Target, a DUF2116 family Zn-ribbon domain-containing protein from unclassified Bacteroidota (possibly one domain of it): MKERKCLECSEVIYGRSDKKFCSDQCRNTFNNRTNSISNTYIRKVNYIIRKNRKILEESLENSEKDAIRINRKKLIDKGFNFDYYTNIYKTQNNKYYYFSYEYGFTKIDDEYYTVVLRREYLNE

Starting nanobody: QVQLVESGGGLVQAEGSLRLSCLVSGDVKNLGMMGWYRQAPGKQREFVARIAVSGKTLYADSVRGRFTISKDNSKKTLYLQMGSLQPEDTAVYYCRLFDVENYWGQGTQVTVSS

The predicted pose of the binder on its target:
């Protein structure tokens, strides 16, 4: 018969086959630690995406050009993270836009990106 | 779909005033970010003014202090109040609704005589 071990302290568990912790204390410690780690990562990711959103918003609001473009180096200097976004929008012309909430970007070339707003999110 | 129609253009003497309007029709609850552009004969279209989702405004240097952009979401209308007009302000004025799909009006002529 294989011994079952507590998920928190690794001591042998006795009793029901569905028991995962040797005590209420170990269960609470495990759950609190696990929940704290998950919440910290979720907040970290949210912070990255919110920062990206702010960078795109300011680029759009401060540009005098017809086409709202931003240099890749400027995005990097502001701390923009190209690996994180909330969703992708594909146009009928097969052009992909990467959104951090209501603001998005797409690559023009090796040096420049276009910044856009998705108006439909403002109707929600 | 969404349509933009400018109005309020016309002929005005130098130092005069005009108020342009841009009515947005279609399935639009929030005007979002909108702007005004202008194009004089033989020149490229140029930025005039923009109002952001937040209400923050931005003006081209050539119109700062003379023009005021505003919007009224309940009337679905963008405005450009133009004061101290000069012959150099003569152009076709276009409104724009910022979106991943571009929306432009057909333009309204503003002519400023000396």
């Amino acid at each position: 018969m294989k011994e079952r071990k507590c998920l928190e302290c690794s001591e042998v568990i006795y009793g029901r086959s569905d028991k995962k912790f040797c005590s209420d204390q170990c269960r609470n410690t495990f759950n609190n630690r696990t929940n704290s780690i998950s919440n910290t990562y979720i907040r970290k990711v949210n912070y990255i995406i919110r920062k990206n959103r702010k960078i795109l918003e300011e680029s759009l609001e401060n540009s005098e050009k017809d086409a709202i473009r931003i240099n890749r180096k400027k995005l990097i200097d502001k701390g923009f993270n190209f690996d994180y976004y909330t969703n992708i929008y594909k146009t009928q012309n097969n052009k992909y836009y990467y959104f951090s909430y209501e603001y998005g970007f797409t690559k023009i070339d090796d040096e420049y990106y276009t910044v856009v707003l998705r108006r439909e999110y403002l109707n929600e | 779909q969404v349509q933009l129609v400018e109005s309020g253009g016309g002929l005005v003497q130098a130092e005069g005033s005009l108020r342009l309007s841009c009515l947005v029709s279609g399935d639009v609850k929030n005007l979002g970010m909108m702007g005004w552009y202008r194009q004089a004969p033989g020149k490229q279209r140029e930025f005039v003014a923009r109002i952001a989702v937040s209400g923050k405004t931005l003006y081209a240097d050539s119109v700062r202090g003379r023009f005021t952009i505003s919007k009224d979401n309940s009337k679905k209308t963008l405005y450009l109040q133009m004061g101290s007009l000069q012959p150099e302000d003569t152009a076709v004025y276009y409104c724009r609704l910022f979106d991943v799909e571009n929306y432009w009006g057909q333009g309204t002529q503003v002519t400023v005589s000396s």

Residues are numbered sequentially along each chain, not by an antibody scheme. The target site includes an acidic stretch from Leu60 to Asp66, strand residues such as Tyr89, Tyr97, Val116 and Leu117, and a helical segment bearing Arg119, Leu122 and Asn123. The nanobody's CDR2 and framework face the acidic stretch, CDR3 meets the strands and Arg119, and CDR1 reaches both Leu60 and the Arg119 helix.

All structures and outcomes here come from computation, and none from experiment. Every swap is in the nanobody, and each trial is compared with the parent sequence, the best design up to that point.

## Trial 1

Ser54 to Glu with Leu97 to Glu ranks far lower. In the parent sequence, Ser54 in CDR2 grazes target Glu61, and Leu97 in CDR3 rests against target Arg119. The variant cannot be placed reliably. Repulsion from Glu61 or the loss of leucine's nonpolar surface could be responsible.

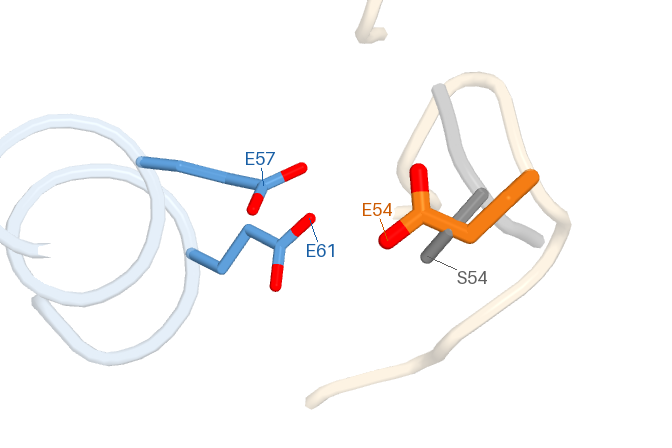
Ser54 to Glu near target Glu57 and Glu61, with the old side chain gray, the new one orange and target residues blue. Each close-up shows one of several predicted models, with close polar atoms joined by dashes; the text follows the consensus of the predictions, so the two can differ.

## Trial 2

Ser54 to Asn with Leu97 to Asp is computed to be strongly unfavorable, with no dependable binding mode. Position 54 stays neutral this time, so suspicion falls on the shared acid at 97, despite the positive target Arg119 nearby. Neither swap is tested alone.

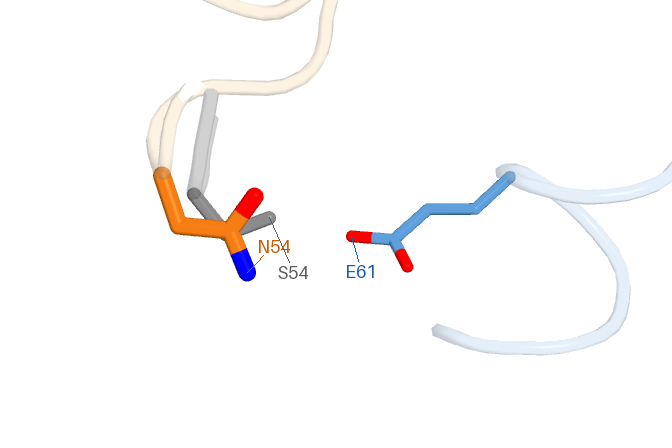
Ser54 to Asn beside target Glu61.

## Trial 3

Phe98 to Leu ranks about the same and is not kept. This CDR3 ring only brushes target Leu117 and Arg119, and leucine still brushes Leu117. Nanobody Glu101 gains contact with target Gln92, while Asp27 loses its backbone hydrogen bond to target Arg119. The ring appears dispensable here.

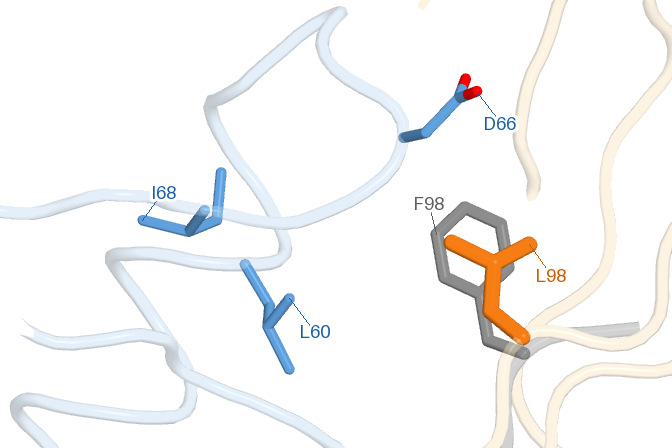
Phe98 to Leu with target Leu60, Asp66 and Ile68.

## Trial 4

Phe98 to His with Asp99 to Glu ranks lower. The parent's Asp99 lies against target Arg119 and hydrogen-bonds to its backbone, but the variant's placement is uncertain. A longer acid may fit poorly, or position 98 may need to stay nonpolar.

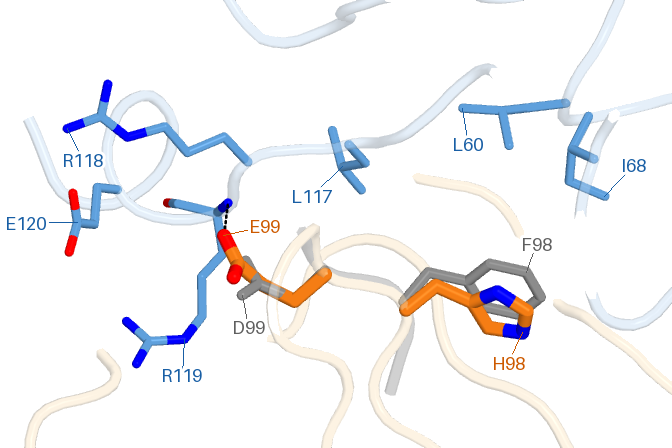
Phe98 to His and Asp99 to Glu near target Leu117, Arg118 and Arg119.

## Trial 5

Arg50 to Tyr with Val100 to Trp ranks far lower. Arg50 in CDR2 donates a hydrogen bond to the backbone of target Ser63. Val100 in CDR3 nestles among target Tyr89, Tyr97 and Val116 and pairs backbone to backbone with Leu117. No reliable complex emerges, perhaps because tryptophan is too large or tyrosine cannot replace the flexible cation.

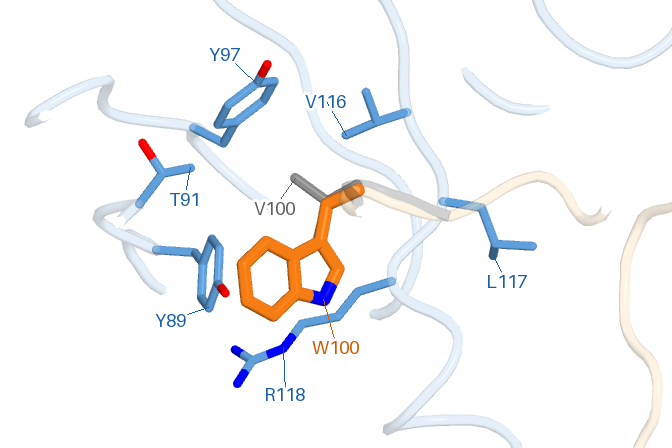
Val100 to Trp among target Tyr89, Tyr97, Val116 and Leu117.

## Trial 6

Ala52 to Val is computed to be neutral, so alanine stays. Both side chains sit against target Glu61, and nanobody Trp104 picks up contact with target Asp66. This CDR2 position seems to have room for a little more bulk without rewarding it.

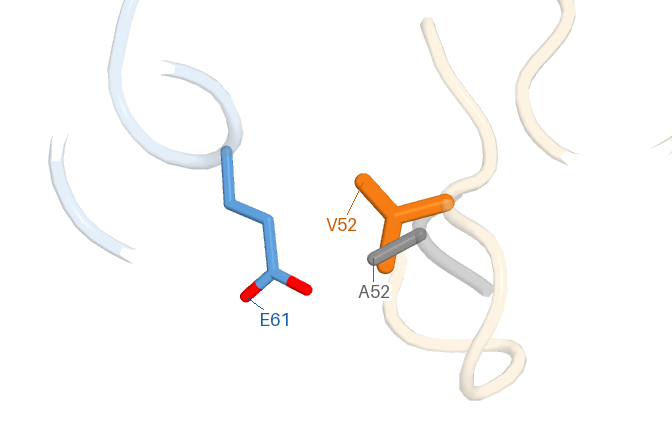
Ala52 to Val beside target Glu61.

## Trial 7

Arg50 to Ile with Lys56 to His is computed to be strongly unfavorable. The original CDR2 residues hydrogen-bond to the target's Ser63 backbone and Asn62, respectively, and the variant has no trustworthy placement. Removing positive charge opposite an acidic stretch is a plausible cause.

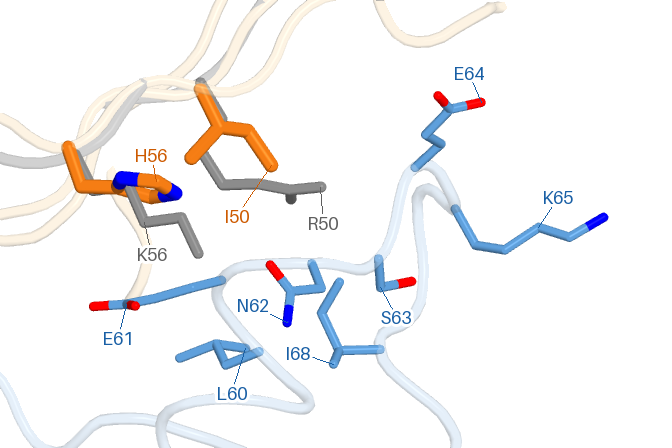
Arg50 to Ile and Lys56 to His along target Leu60 through Lys65.

## Trial 8

Phe98 to Asp with Asp99 to Glu ranks lower. The model is too uncertain to show what becomes of the contacts with target Leu117 and Arg119. As in trial 4, Glu99 accompanies a polar residue at 98, so their effects cannot be separated.

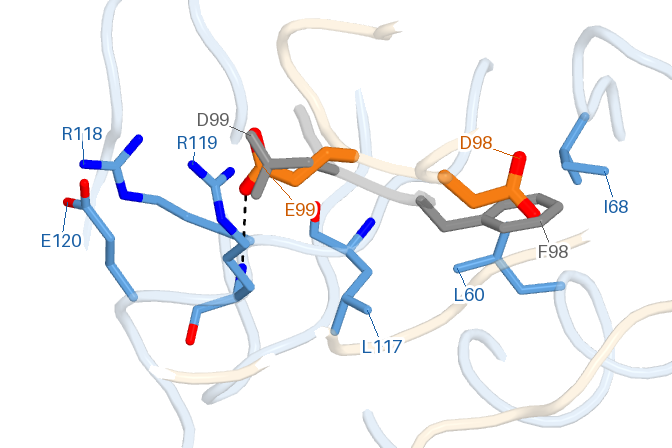
Phe98 to Asp and Asp99 to Glu near target Leu117, Arg119 and Glu120.

## Trial 9

Val53 to Ser with Tyr59 to Phe ranks higher and becomes the parent sequence. In CDR2, Val53 touches target Leu122, whereas Ser53 hydrogen-bonds to target Glu61 through both side chain and backbone. Tyr59 skims target Glu64, and Phe59 has no steady contact. Nanobody Asn30, Leu31 and Met33 gain backbone hydrogen bonds to target Arg119 as Asp27 loses its own. The new bonds may explain the gain, though neither swap is isolated.

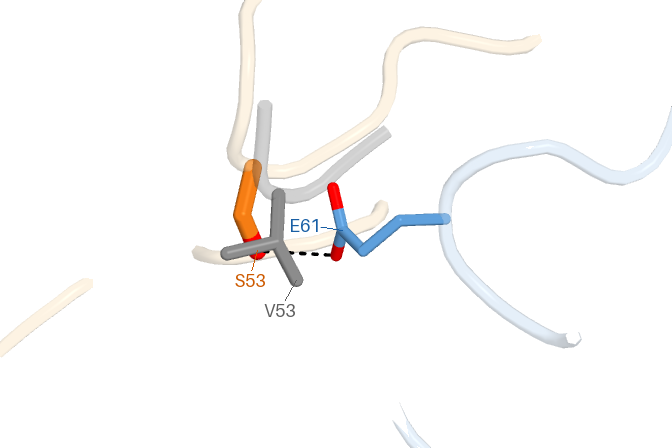
Val53 to Ser beside target Glu61.

## Trial 10

Val100 to Asn ranks far lower and leaves no credible binding mode. The parent's valine is surrounded by target Tyr89, Tyr97, Phe99, Val116 and Arg118, with its backbone bonded to Leu117. Asparagine is similar in size but polar, which suggests that this largely hydrophobic pocket needs a nonpolar occupant.

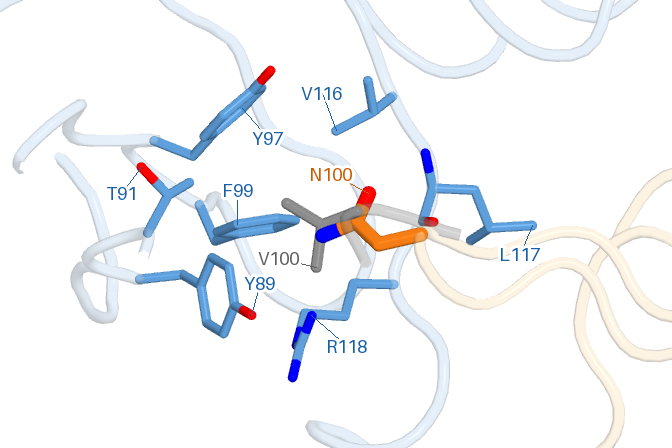
Val100 to Asn among target Tyr89, Tyr97, Phe99 and Val116.

## Trial 11

Met33 to Phe with Ser53 to Thr is computed to be unfavorable. In CDR1, Phe33 adds target Glu61 to methionine's Leu60 contact but lacks the backbone bond to Arg119. Thr53 gives up serine's bonds to target Glu61 and only grazes Tyr103 and Leu117. Nanobody Asn30 and Leu31 also lose their bonds to target Arg119, so the pair seems to undo the network from trial 9.

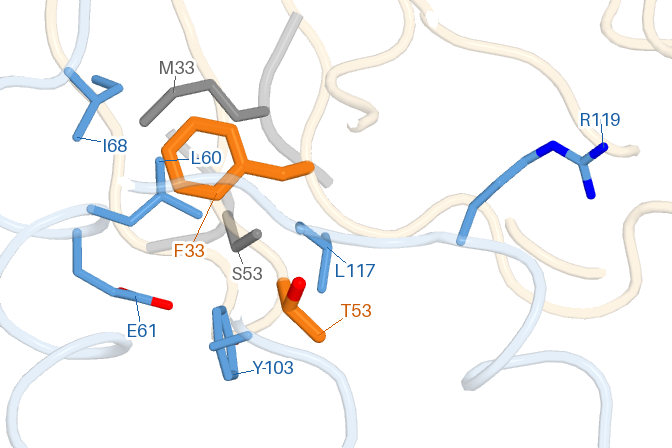
Met33 to Phe and Ser53 to Thr near target Leu60, Glu61, Tyr103 and Leu117.

## Trial 12

Arg50 to Lys with Asp99 to Gly is computed to be favorable, and both are carried forward. The nanobody shifts on the target. Arg50 bonds to the backbone of target Ser63, Lys65 and Asp66, while Lys50 bonds to that of Leu60 and Ser63 and leans on Glu61. Gly99 gives up aspartate's hold on target Arg119, and framework Arg45 gains a salt bridge to target Asp66. The benefit may come from the new position as a whole.

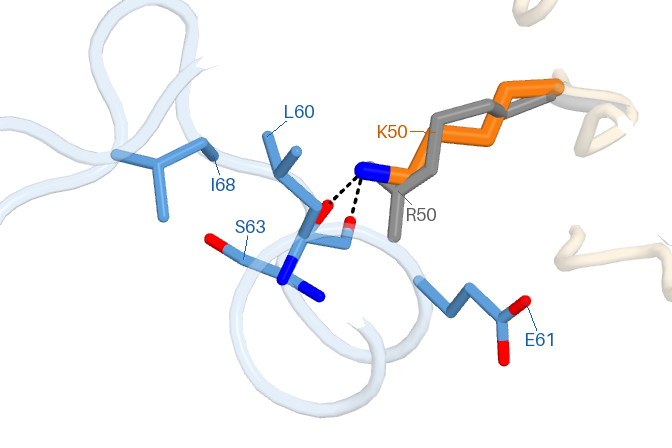
Arg50 to Lys near target Leu60, Glu61 and Ser63.

## Trial 13

Ser53 to Thr ranks level with the parent sequence and is not adopted. After the shift, Ser53 hydrogen-bonds to target Tyr103 and touches Leu122. Threonine keeps only the Leu122 contact, while nanobody Lys29 gains one with target Asn123. The Tyr103 bond therefore looks inessential.

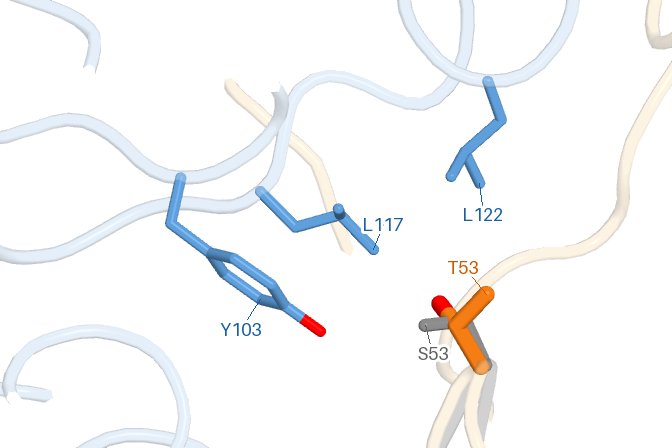
Ser53 to Thr near target Tyr103, Leu117 and Leu122.

## Trial 14

Phe59 to Asn ranks lower. Either residue makes only glancing contact with target Glu64, so direct contacts do not explain the drop. Nanobody Lys50 loses touch with target Glu61, and Ser53 with target Tyr103 and Leu122, hinting that the aromatic ring supports the shape of CDR2.

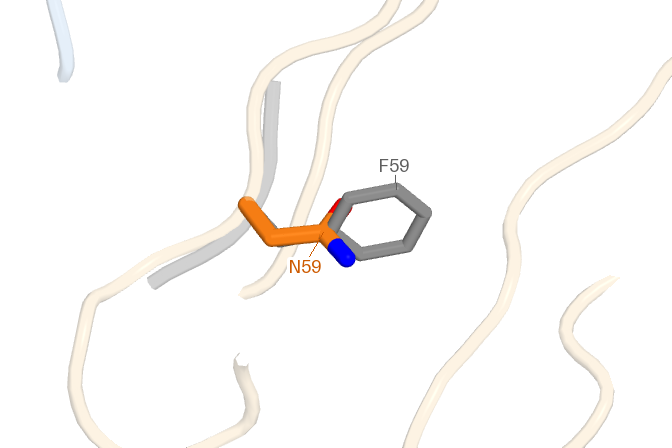
Phe59 to Asn, with no target residue close enough to be drawn.

## Trial 15

Gly32 to Phe with Leu97 to Met is computed to be strongly unfavorable. Phe32 in CDR1 presses on target Arg119 and Leu122, which glycine only skims, and Met97 keeps leucine's Arg119 contact. The nanobody moves, Arg96 replaces Arg45 in the salt bridge to target Asp66, and Asn30 leaves target Leu122. The added bulk may push the nanobody out of a better fit.

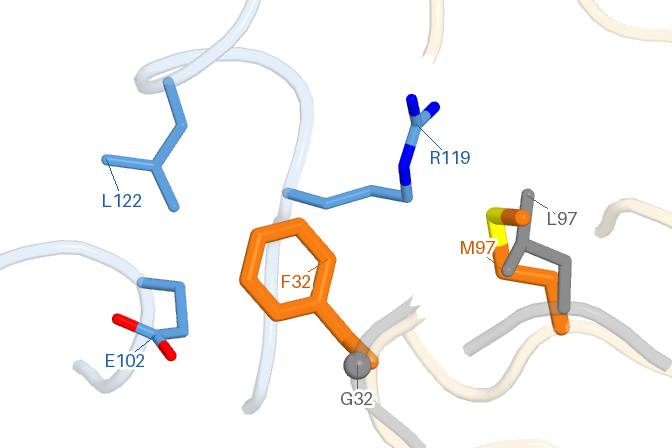
Gly32 to Phe and Leu97 to Met near target Glu102, Arg119 and Leu122.

## Trial 16

Ser53 to Glu with Leu58 to Ile ranks far lower. In the parent's CDR2, Ser53 meets target Tyr103 and Leu122, and Leu58 lies along target Asn62 and Ser63. The variant finds no dependable position. Another acid facing this acidic surface may be the cause, as may isoleucine's different branching.

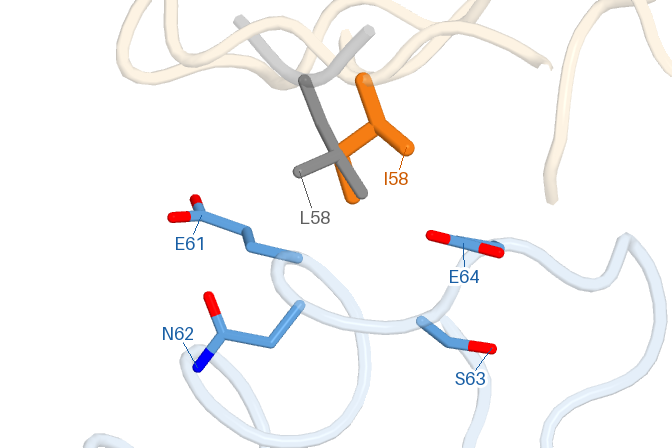
Leu58 to Ile along target Glu61 through Glu64.

## Trial 17

Met33 to Phe ranks higher and enters the parent sequence. The ring keeps methionine's contacts with target Leu60 and Glu61 and extends to Tyr103 and Leu117, apparently filling a hydrophobic patch more completely. Nanobody Lys56 gains a salt bridge to target Glu61, and Tyr37 engages target Glu64 and Asp66. The same swap was part of the lower-ranking pair in trial 11, so the earlier parent or the accompanying Thr53 probably mattered.

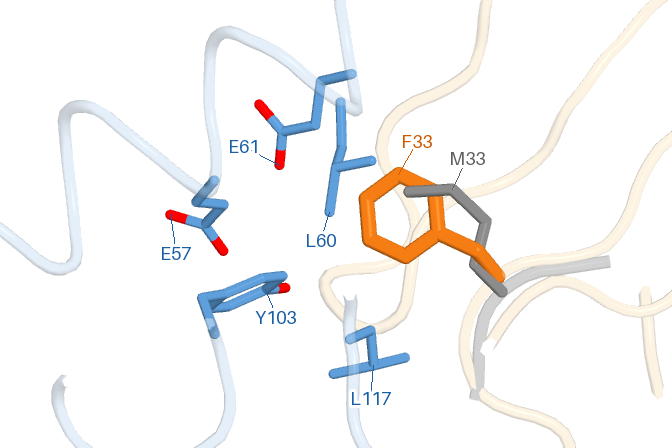
Met33 to Phe among target Leu60, Glu61, Tyr103 and Leu117.

## Trial 18

Lys50 to Met with Phe59 to Arg ranks far lower, with no reliable complex. Methionine cannot donate lysine's hydrogen bonds to the backbone of target Leu60 and Ser63. Arg59 also removes the ring whose loss was unfavorable in trial 14, so both swaps may contribute.

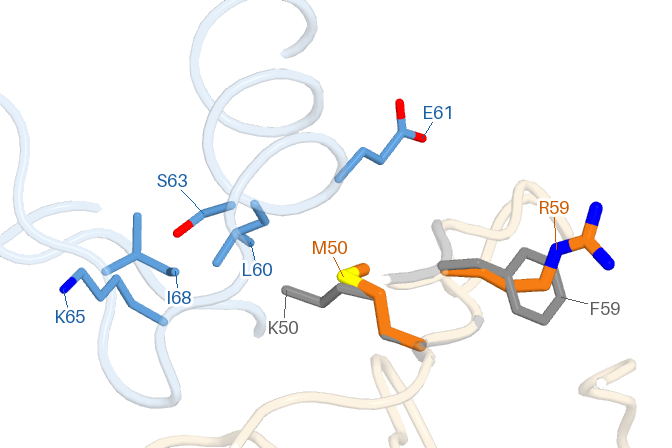
Lys50 to Met and Phe59 to Arg, with target Leu60, Glu61, Ser63 and Lys65.

## Trial 19

Asn30 to Asp with Leu58 to Phe is computed to be strongly unfavorable. The parent's Asn30 in CDR1 touches target Leu122, and Leu58 touches target Asn62. The variant's placement is unresolved. A charge against leucine or a bulky ring against Asn62 could each be costly.

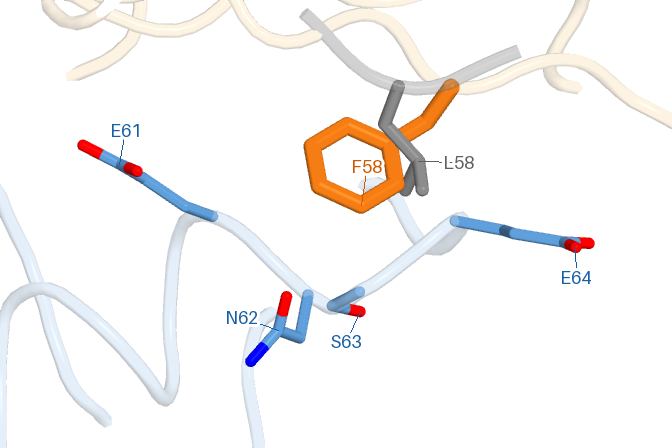
Leu58 to Phe beside target Asn62 and Ser63.

## The final design

The best design comes from trial 17: QVQLVESGGGLVQAEGSLRLSCLVSGDVKNLGFMGWYRQAPGKQREFVAKIASSGKTLFADSVRGRFTISKDNSKKTLYLQMGSLQPEDTAVYYCRLFGVENYWGQGTQVTVSS

It carries Met33 to Phe, Arg50 to Lys, Val53 to Ser, Tyr59 to Phe and Asp99 to Gly. It ranks far higher than the start, and its interface is predicted with moderate confidence.

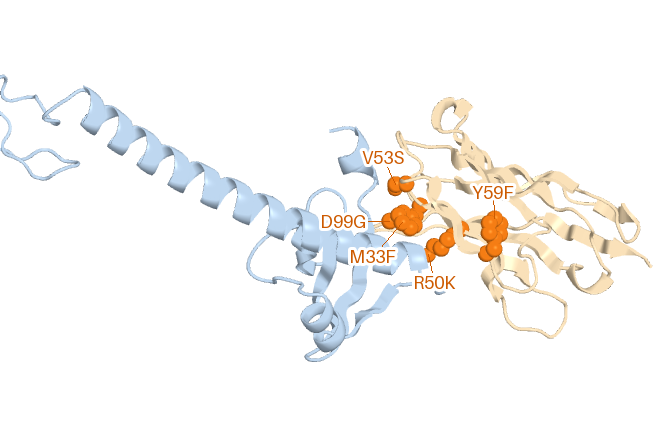
The final complex, with the target pale blue, the nanobody pale orange and the changed side chains as orange spheres.

## What the target wants

The predictions favor nonpolar anchors on the target's hydrophobic patches. Nanobody Val100 sits against target Tyr97 and Val116 and pairs with the Leu117 backbone, while Phe33 spans target Leu60, Tyr103 and Leu117. Along the acidic stretch they favor cations and hydrogen-bond donors: Lys50 for the target's Leu60 and Ser63 backbone, Lys56 and Ser54 for Glu61, and Arg45 and Arg96 for Asp66.

Elsewhere in the nanobody, the predictions favor an aromatic at 59, leucine at 58 and 97, and small residues at 32, 53 and 99. Conservative swaps at 52, 53 and 98 are tolerated. The clearest things to avoid are the polar asparagines tested alone at 100 and 59. Paired swaps also caution against added acids, an uncharged residue at 50, and large rings at 32, 58 or 100.